The starting design is a 77-residue, three-helix minibinder modelled against a bacterial DUF433 domain-containing protein.

Target sequence: MLERITINPEQCGGKPCIRGMRIRVTDVLELLANGLTQEQVVEELEIELEDVQACLHYAVIKLNHPVLIAA

Starting binder sequence: PDPRVDAVARNVLDFVKSMGSKRRRRAYRLLIARARRSFRRQLAAPPGEDESAEDRAFRSFVRQILARALELIDAAQ

Co-folded model of the target and the binder:
Amino acid sequence: MLERITINPEQCGGKPCIRGMRIRVTDVLELLANGLTQEQVVEELEIELEDVQACLHYAVIKLNHPVLIAA
Amino acid sequence: PDPRVDAVARNVLDFVKSMGSKRRRRAYRLLIARARRSFRRQLAAPPGEDESAEDRAFRSFVRQILARALELIDAAQ
């Protein structure tokens, strides 16, 4: 799951993205915030359900590891 | 509660529920403890000077999401 999230300082401004695509974790979270279901996000962005799950997993991990939060 | 934050928080809970029962309960307790420490840290110290406005907004949004998820967990007790 987390291997689907890439962080490259020279791409996407160092923001976490899906599989090196220009789709950021925050893009997925914003669609969910607007009321889309996970399946609708899959269709809208033409990604996989595992990609949506990876974004949610990243959010859980980021708060579960204080070192990552402090950065 | 902010409906955008609430919508994502409910998706986070669904993900956590998919982890299996024993790991799910442990994950909830760890999430609660770390979220509380993260909130106190944010109030006490600002982010670094080089952090972009987008990065600050993203961190703030994620913290709100997880705080809301904790509220939903507490309400379900």

Helix 1 supplies much of the interface. Binder R4, A7 and V8 gather around target A33, binder N11 hydrogen-bonds to target Q38, and binder F15 rests against target M1, L56 and H57. From helix 2, R34 reaches target N64. On helix 3, E54 forms a salt bridge with target K15, F58 lies against target T26 and K62, and V62 and L66 meet target L63. All structures and outcomes here come from computation, and none reflects a measured affinity.

## Variant 1: V12L

The swap V12L is predicted to bind worse than the starting design. Binder V12, on helix 1, only grazes target L56 and V60. Leucine could in principle reach further toward these hydrophobic residues, but the variant yields no reliable binding pose, so the cause is unclear. The starting design remains the current lead.

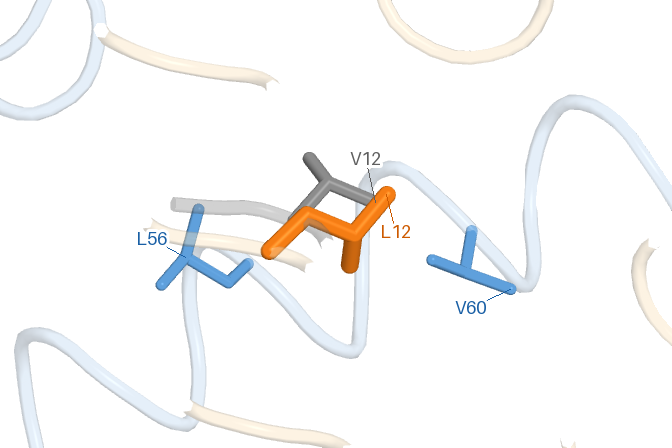
V12L beside target L56 and V60, with the old side chain in gray, the new one in orange and target residues in blue. The close-ups each come from a single predicted structure, whose polar contacts are dashed; a bond that most other predictions lack is treated as absent in the text.

## Variant 2: D14E + A35G

For D14E + A35G, the predicted effect is positive, and this variant becomes the current lead. Binder position 14 has no lasting target contact with either side chain. On helix 2, G35 brushes target N64, where alanine had no steady partner. The binder also shifts, bringing its Y28 against target H57 and V60, with a hydrogen bond to H57. Removing a methyl group may let helix 2 settle closer, although neither swap is tested alone.

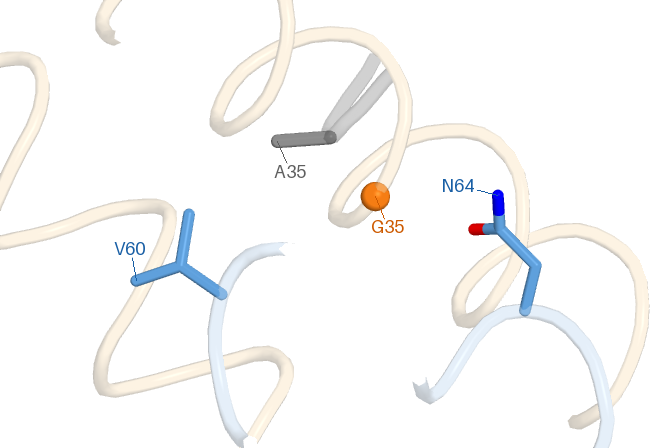
A35G near target V60 and N64, with the old binder overlaid on the new pose.

## Variant 3: Y28I + L31V

Predicted affinity is lower with Y28I + L31V. Binder Y28 hydrogen-bonds to target H57 and lies against H57, V60 and I61; isoleucine, lacking both ring and hydroxyl, retains only V60. Binder position 31 still meets target I61 as valine, while binder A7 loses target A33. The missing tyrosine interactions are a plausible cause, but L31V may contribute.

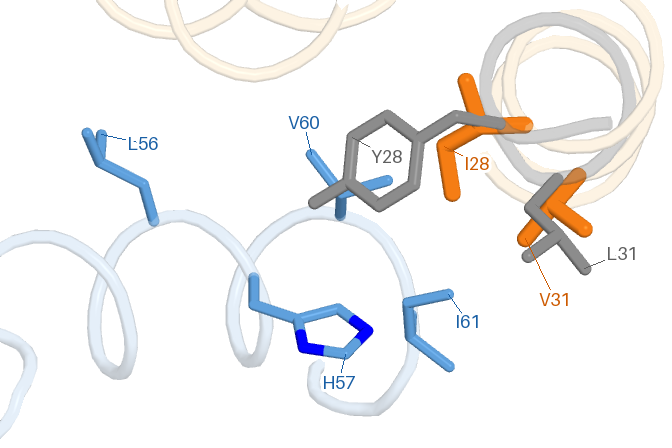
Y28I + L31V with target L56, H57, V60 and I61.

## Variant 4: N11Y + L66Y

N11Y + L66Y is predicted to be severely damaging. In the current lead, binder N11 sits against target L32 and L56 and hydrogen-bonds to Q38, whereas binder L66 just reaches target A59. The variant cannot be placed with confidence. Tyrosine may be too bulky for the site the small amide occupies, or for position 66.

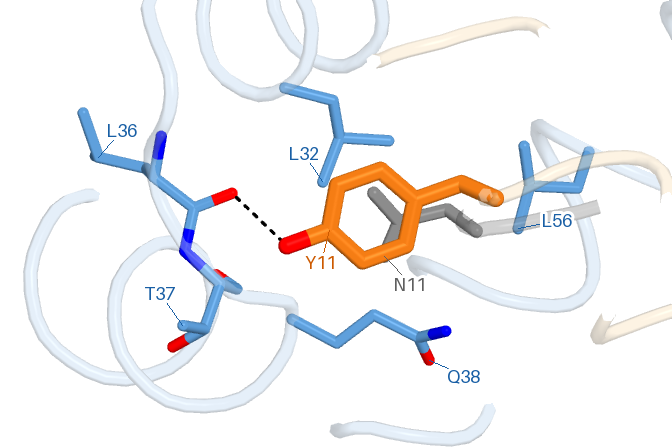
N11Y among target L32, L36, T37, Q38 and L56.

## Variant 5: R4V + L31F

With R4V + L31F, the design is predicted to bind far worse. Binder R4 contacts target A33 and binder L31 contacts target I61 beforehand; no dependable pose emerges afterward. Valine has less reach and lower helix propensity than arginine, and phenylalanine needs more room than leucine, so either swap could be responsible.

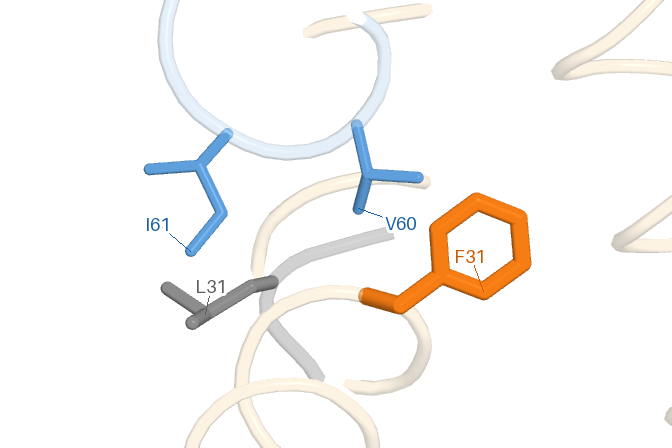
L31F near target V60 and I61, with the variant overlaid on the earlier pose.

## Variant 6: A7V

A7V alone is predicted to be strongly deleterious. Binder A7 lies against target A33, and with valine the complex is no longer modelled reliably. Facing alanines allow helices to approach closely, which suggests that a branched side chain has too little room here.

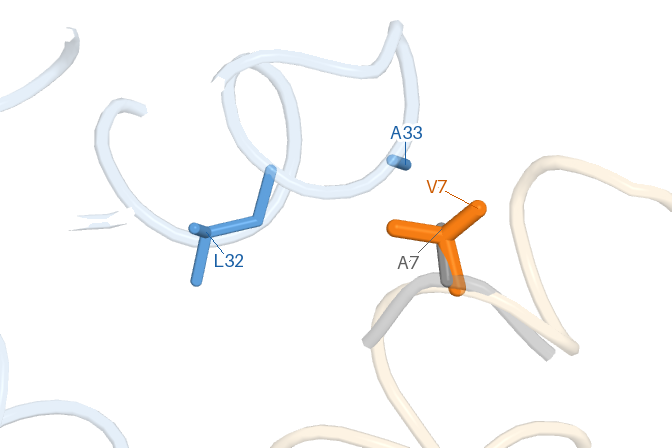
A7V opposite target L32 and A33.

## Variant 7: V8I + S38T

The predicted effect of V8I + S38T is strongly negative. Binder V8 nestles against target L32 and A33, and binder S38 skims target N64. Each swap adds just one carbon, yet the variant has no convincing placement. A tight fit at one or both sites may explain this sensitivity.

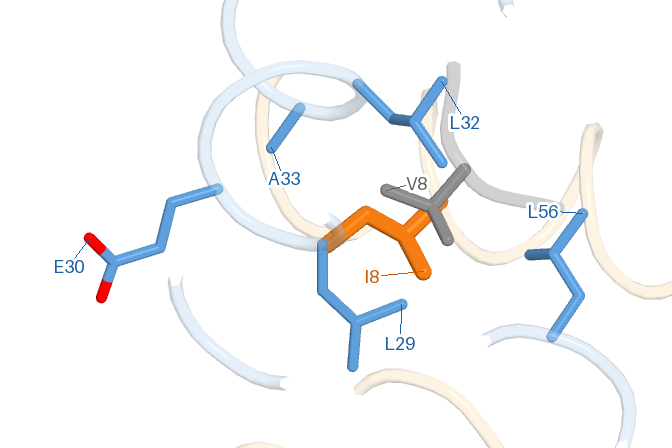
V8I with target L29, E30, L32, A33 and L56.

## Variant 8: Y28W + I32E

Y28W + I32E gives much lower predicted affinity. Both original helix 2 residues contact target V60, and Y28 also engages target H57 and I61. The variant's pose is uncertain. Tryptophan removes the hydroxyl available for bonding to H57, while glutamate brings charge to a hydrophobic surface, and either could disrupt this patch.

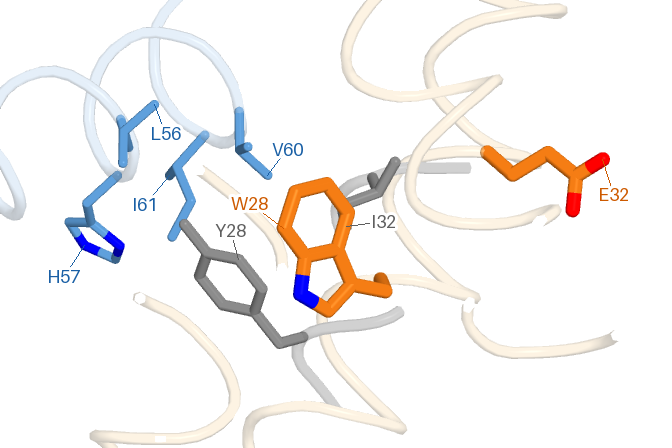
Y28W + I32E overlaid on the earlier pose, with target L56, H57, V60 and I61.

## Variant 9: V12L + L66M

V12L + L66M is predicted to bind far better and becomes the current lead. Previously, binder V12 only grazes target L56 and V60, and binder L66 grazes target A59. Now L12 and M66 both press on target V60, from helices 1 and 3. Binder R34 and S38 gain contact with target L63, while binder Y28 and L31 lose target I61.

Longer hydrophobic side chains appear to enclose V60 more fully. Because V12L alone is unfavorable in the starting design, its effect may depend on M66 or on the pose adopted after D14E + A35G. Alternatively, M66 may supply most of the gain.

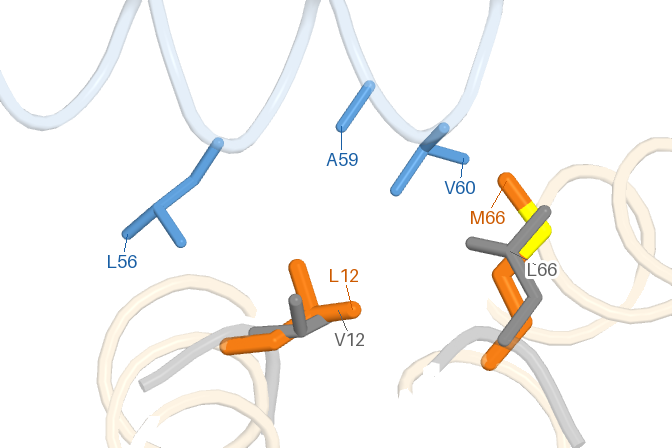
V12L + L66M around target L56, A59 and V60.

## Variant 10: F39L

F39L is predicted to be beneficial and is carried into the current lead. Binder F39, on helix 2, leans on target K62, whereas leucine only brushes target L63 and N64. Elsewhere, binder L31 regains target I61, and binder F58 and V62 take over from R34 and S38 against target L63. The benefit therefore seems indirect: a smaller side chain may let neighboring hydrophobic residues seat better.

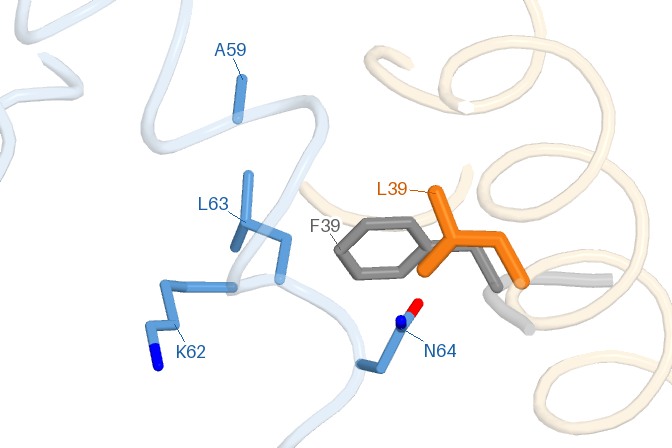
F39L beside target A59, K62, L63 and N64.

## Variant 11: V8A + F15H

Predicted affinity is far lower for V8A + F15H. In the current lead, binder V8 covers target L32 and A33, and binder F15 spans target M1, Q53 and H57. No trustworthy pose is found after the swaps. Alanine is smaller and histidine more polar, so together they probably deplete the hydrophobic face of helix 1.

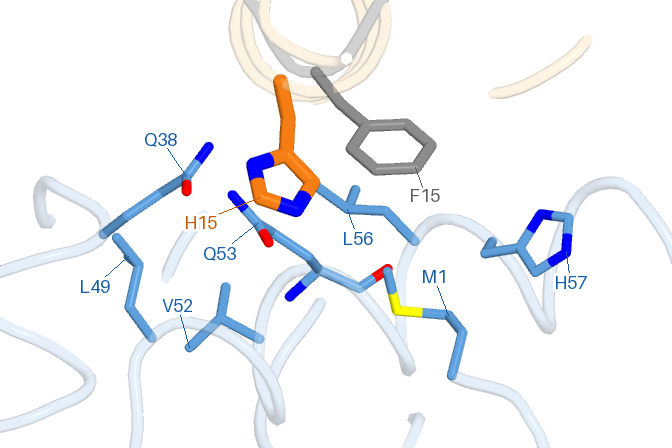
F15H overlaid on the earlier pose, with target residues including M1, Q53, L56 and H57.

## Variant 12: Y28Q + F58L

Y28Q + F58L is predicted to be highly damaging. Binder Y28 bonds to target H57 and contacts V60, while binder F58 bridges target T26, L29 and L63. The variant's placement is unresolved. Both swaps remove broad aromatic surfaces that glutamine and leucine may be unable to replace, though their separate effects are unknown.

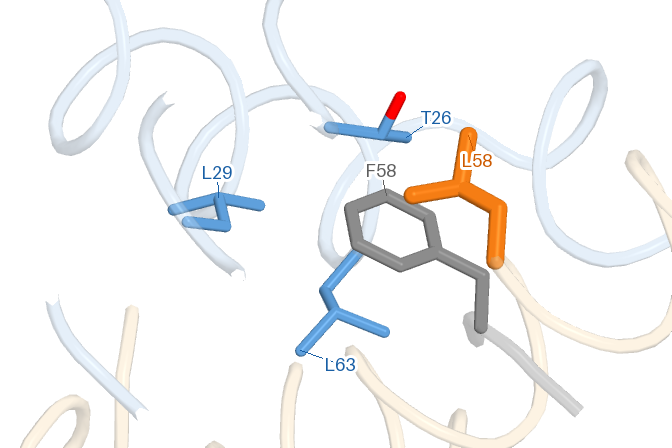
F58L with target T26, L29 and L63.

## Variant 13: L12K + V62R

The L12K + V62R variant is predicted to bind much worse. Binder L12 sits on target V60, and binder V62 on target A59 and L63. With lysine and arginine there, no credible complex results. Burying charges against these nonpolar residues would cost hydration without offering a salt bridge, a likely reason for the loss.

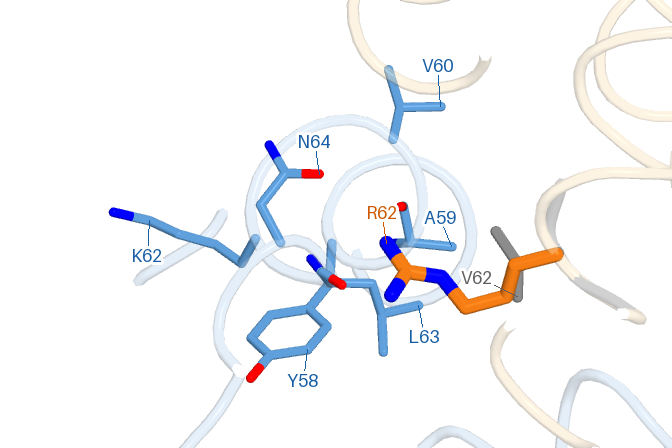
V62R overlaid on the earlier pose, with target residues including A59, V60 and L63.

## Variant 14: A7F + Q42L

A7F + Q42L has a large negative predicted effect. Binder A7 faces target A33, and binder Q42 hydrogen-bonds to the backbone of target N64; the variant's contacts cannot be assigned reliably. Leucine's side chain cannot form that bond, and phenylalanine probably crowds position 7, consistent with the A7V result.

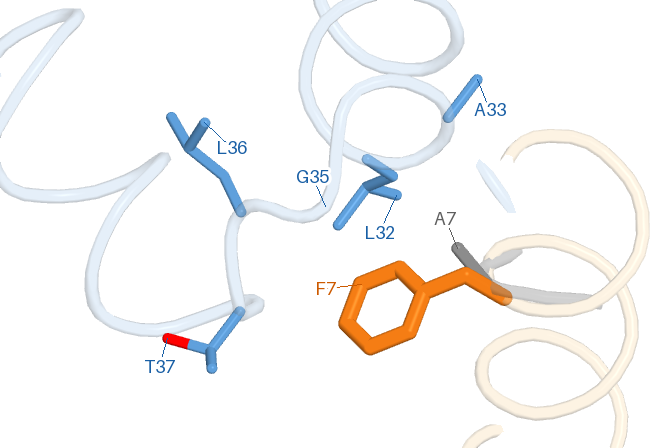
A7F near target L32, A33, G35, L36 and T37.

## Variant 15: F58S + R59A

F58S + R59A is predicted to be markedly deleterious. Where binder F58 spans target T26, L29 and L63, serine scarcely reaches T26. Binder R59 skims target L63, H65 and P66, and alanine settles on P66. The binder shifts: helix 1 gains contact with target L29 and L56, but L12 leaves target V60 and Y28 leaves target H57. This suggests that the F58 ring helps hold the whole pose, although R59A may share responsibility.

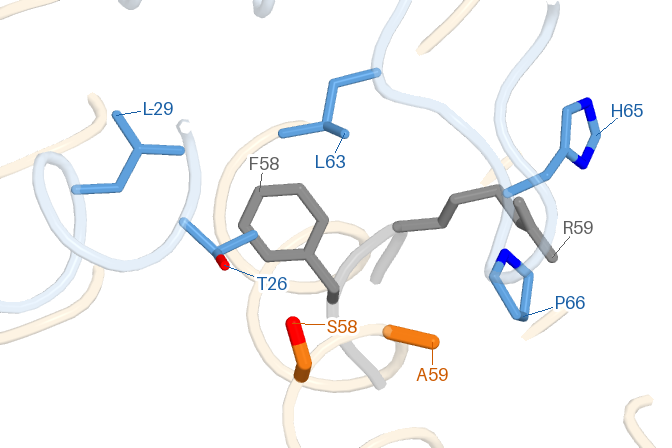
F58S + R59A with target T26, L29, L63, H65 and P66.

## Variant 16: G35H + L39F

With G35H + L39F, predicted affinity is sharply lower. Binder G35 lightly touches target V60 and N64, and binder L39 lightly touches target L63 and N64. The larger pair gives no well-defined pose. L39F reverses a favorable swap, but earlier leads accommodate F39, so histidine probably adds crowding where helix 2 approaches the target.

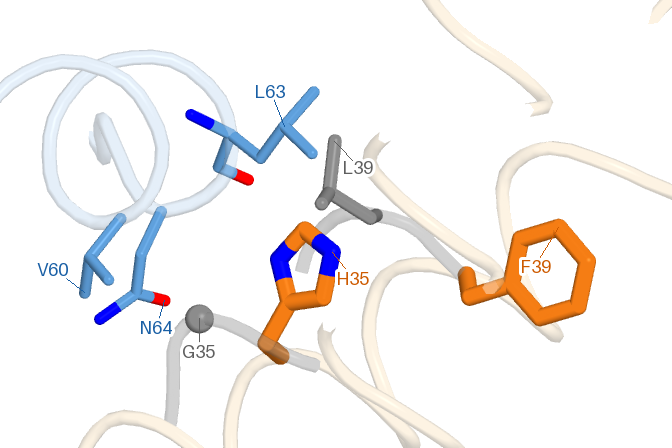
G35H + L39F beside target V60, L63 and N64.

## Variant 17: Y28H + Q42S

Y28H + Q42S is predicted to bind far worse. Binder Y28 and Q42 hydrogen-bond to target H57 and the target N64 backbone, respectively, and the variant lacks a reliable pose. Both replacements are polar but shorter, so they may fail to reach the partners that hold helix 2 in place.

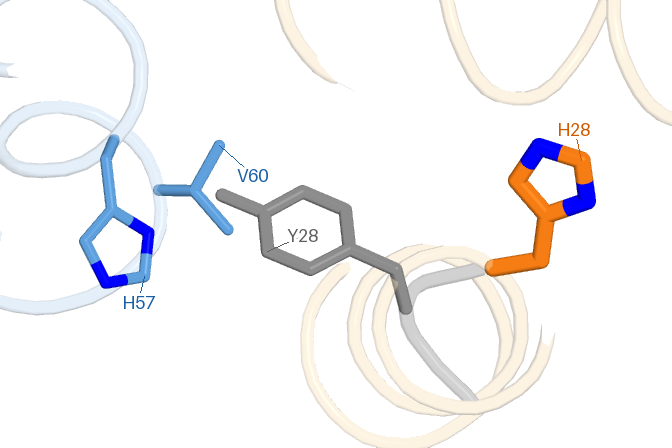
Y28H overlaid on the earlier pose, with target H57 and V60.

## Variant 18: N11S + M66L

The predicted effect of N11S + M66L is negative, leaving the current lead unchanged. Binder S11 preserves asparagine's contact with target L32 and its hydrogen bond to Q38, and adds a backbone hydrogen bond to Q38. However, binder L66 only grazes target V60 and N64, where methionine rests firmly on V60, and binder F15 loses target H57. Looser packing plausibly outweighs the added bond.

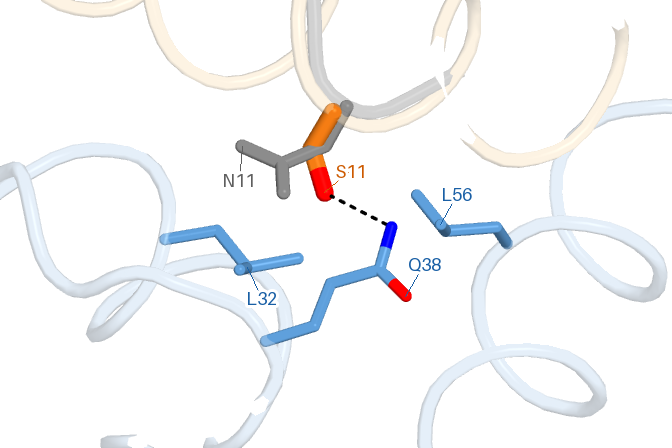
N11S with target L32, Q38 and L56.

## The final design

The best design overall is variant 10, which carries V12L + D14E + A35G + F39L + L66M. It has a confidently modelled interface and is predicted to bind far better than the start.

Final binder sequence: PDPRVDAVARNLLEFVKSMGSKRRRRAYRLLIARGRRSLRRQLAAPPGEDESAEDRAFRSFVRQIMARALELIDAAQ

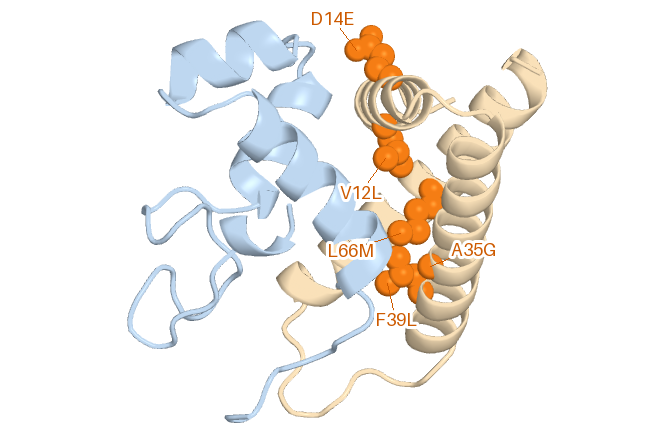
The final complex, with the target in pale blue, the binder in pale orange and side chains that differ from the start as orange spheres.

## What the target wants from a binder

The predictions favor a hydrophobic enclosure around target V60, built from binder L12, Y28, I32 and M66. Beside it, binder L31 covers target I61, binder V62 meets target A59 and L63, and the ring of binder F58 spans target T26, L29 and L63. Helix 1 fares best with compact A7 and V8 against target A33, and aromatic F15 against target M1, Q53 and H57.

Around this core, the favored polar side chains are those that reach a partner: binder R4 to target N34, N11 to target Q38, Y28 to target H57, Q42 to the target N64 backbone, and D55 to target K15. Tyrosine is preferred at binder position 28, although every alternative comes paired with another swap.

The predictions argue against extra bulk at binder positions 7, 35 and 39, charge at 12, 32 and 62, and loss of the phenyl rings at 15 and 58. Of these warnings, only those for positions 7 and 39 rest on single swaps; the others are inferred from pairs.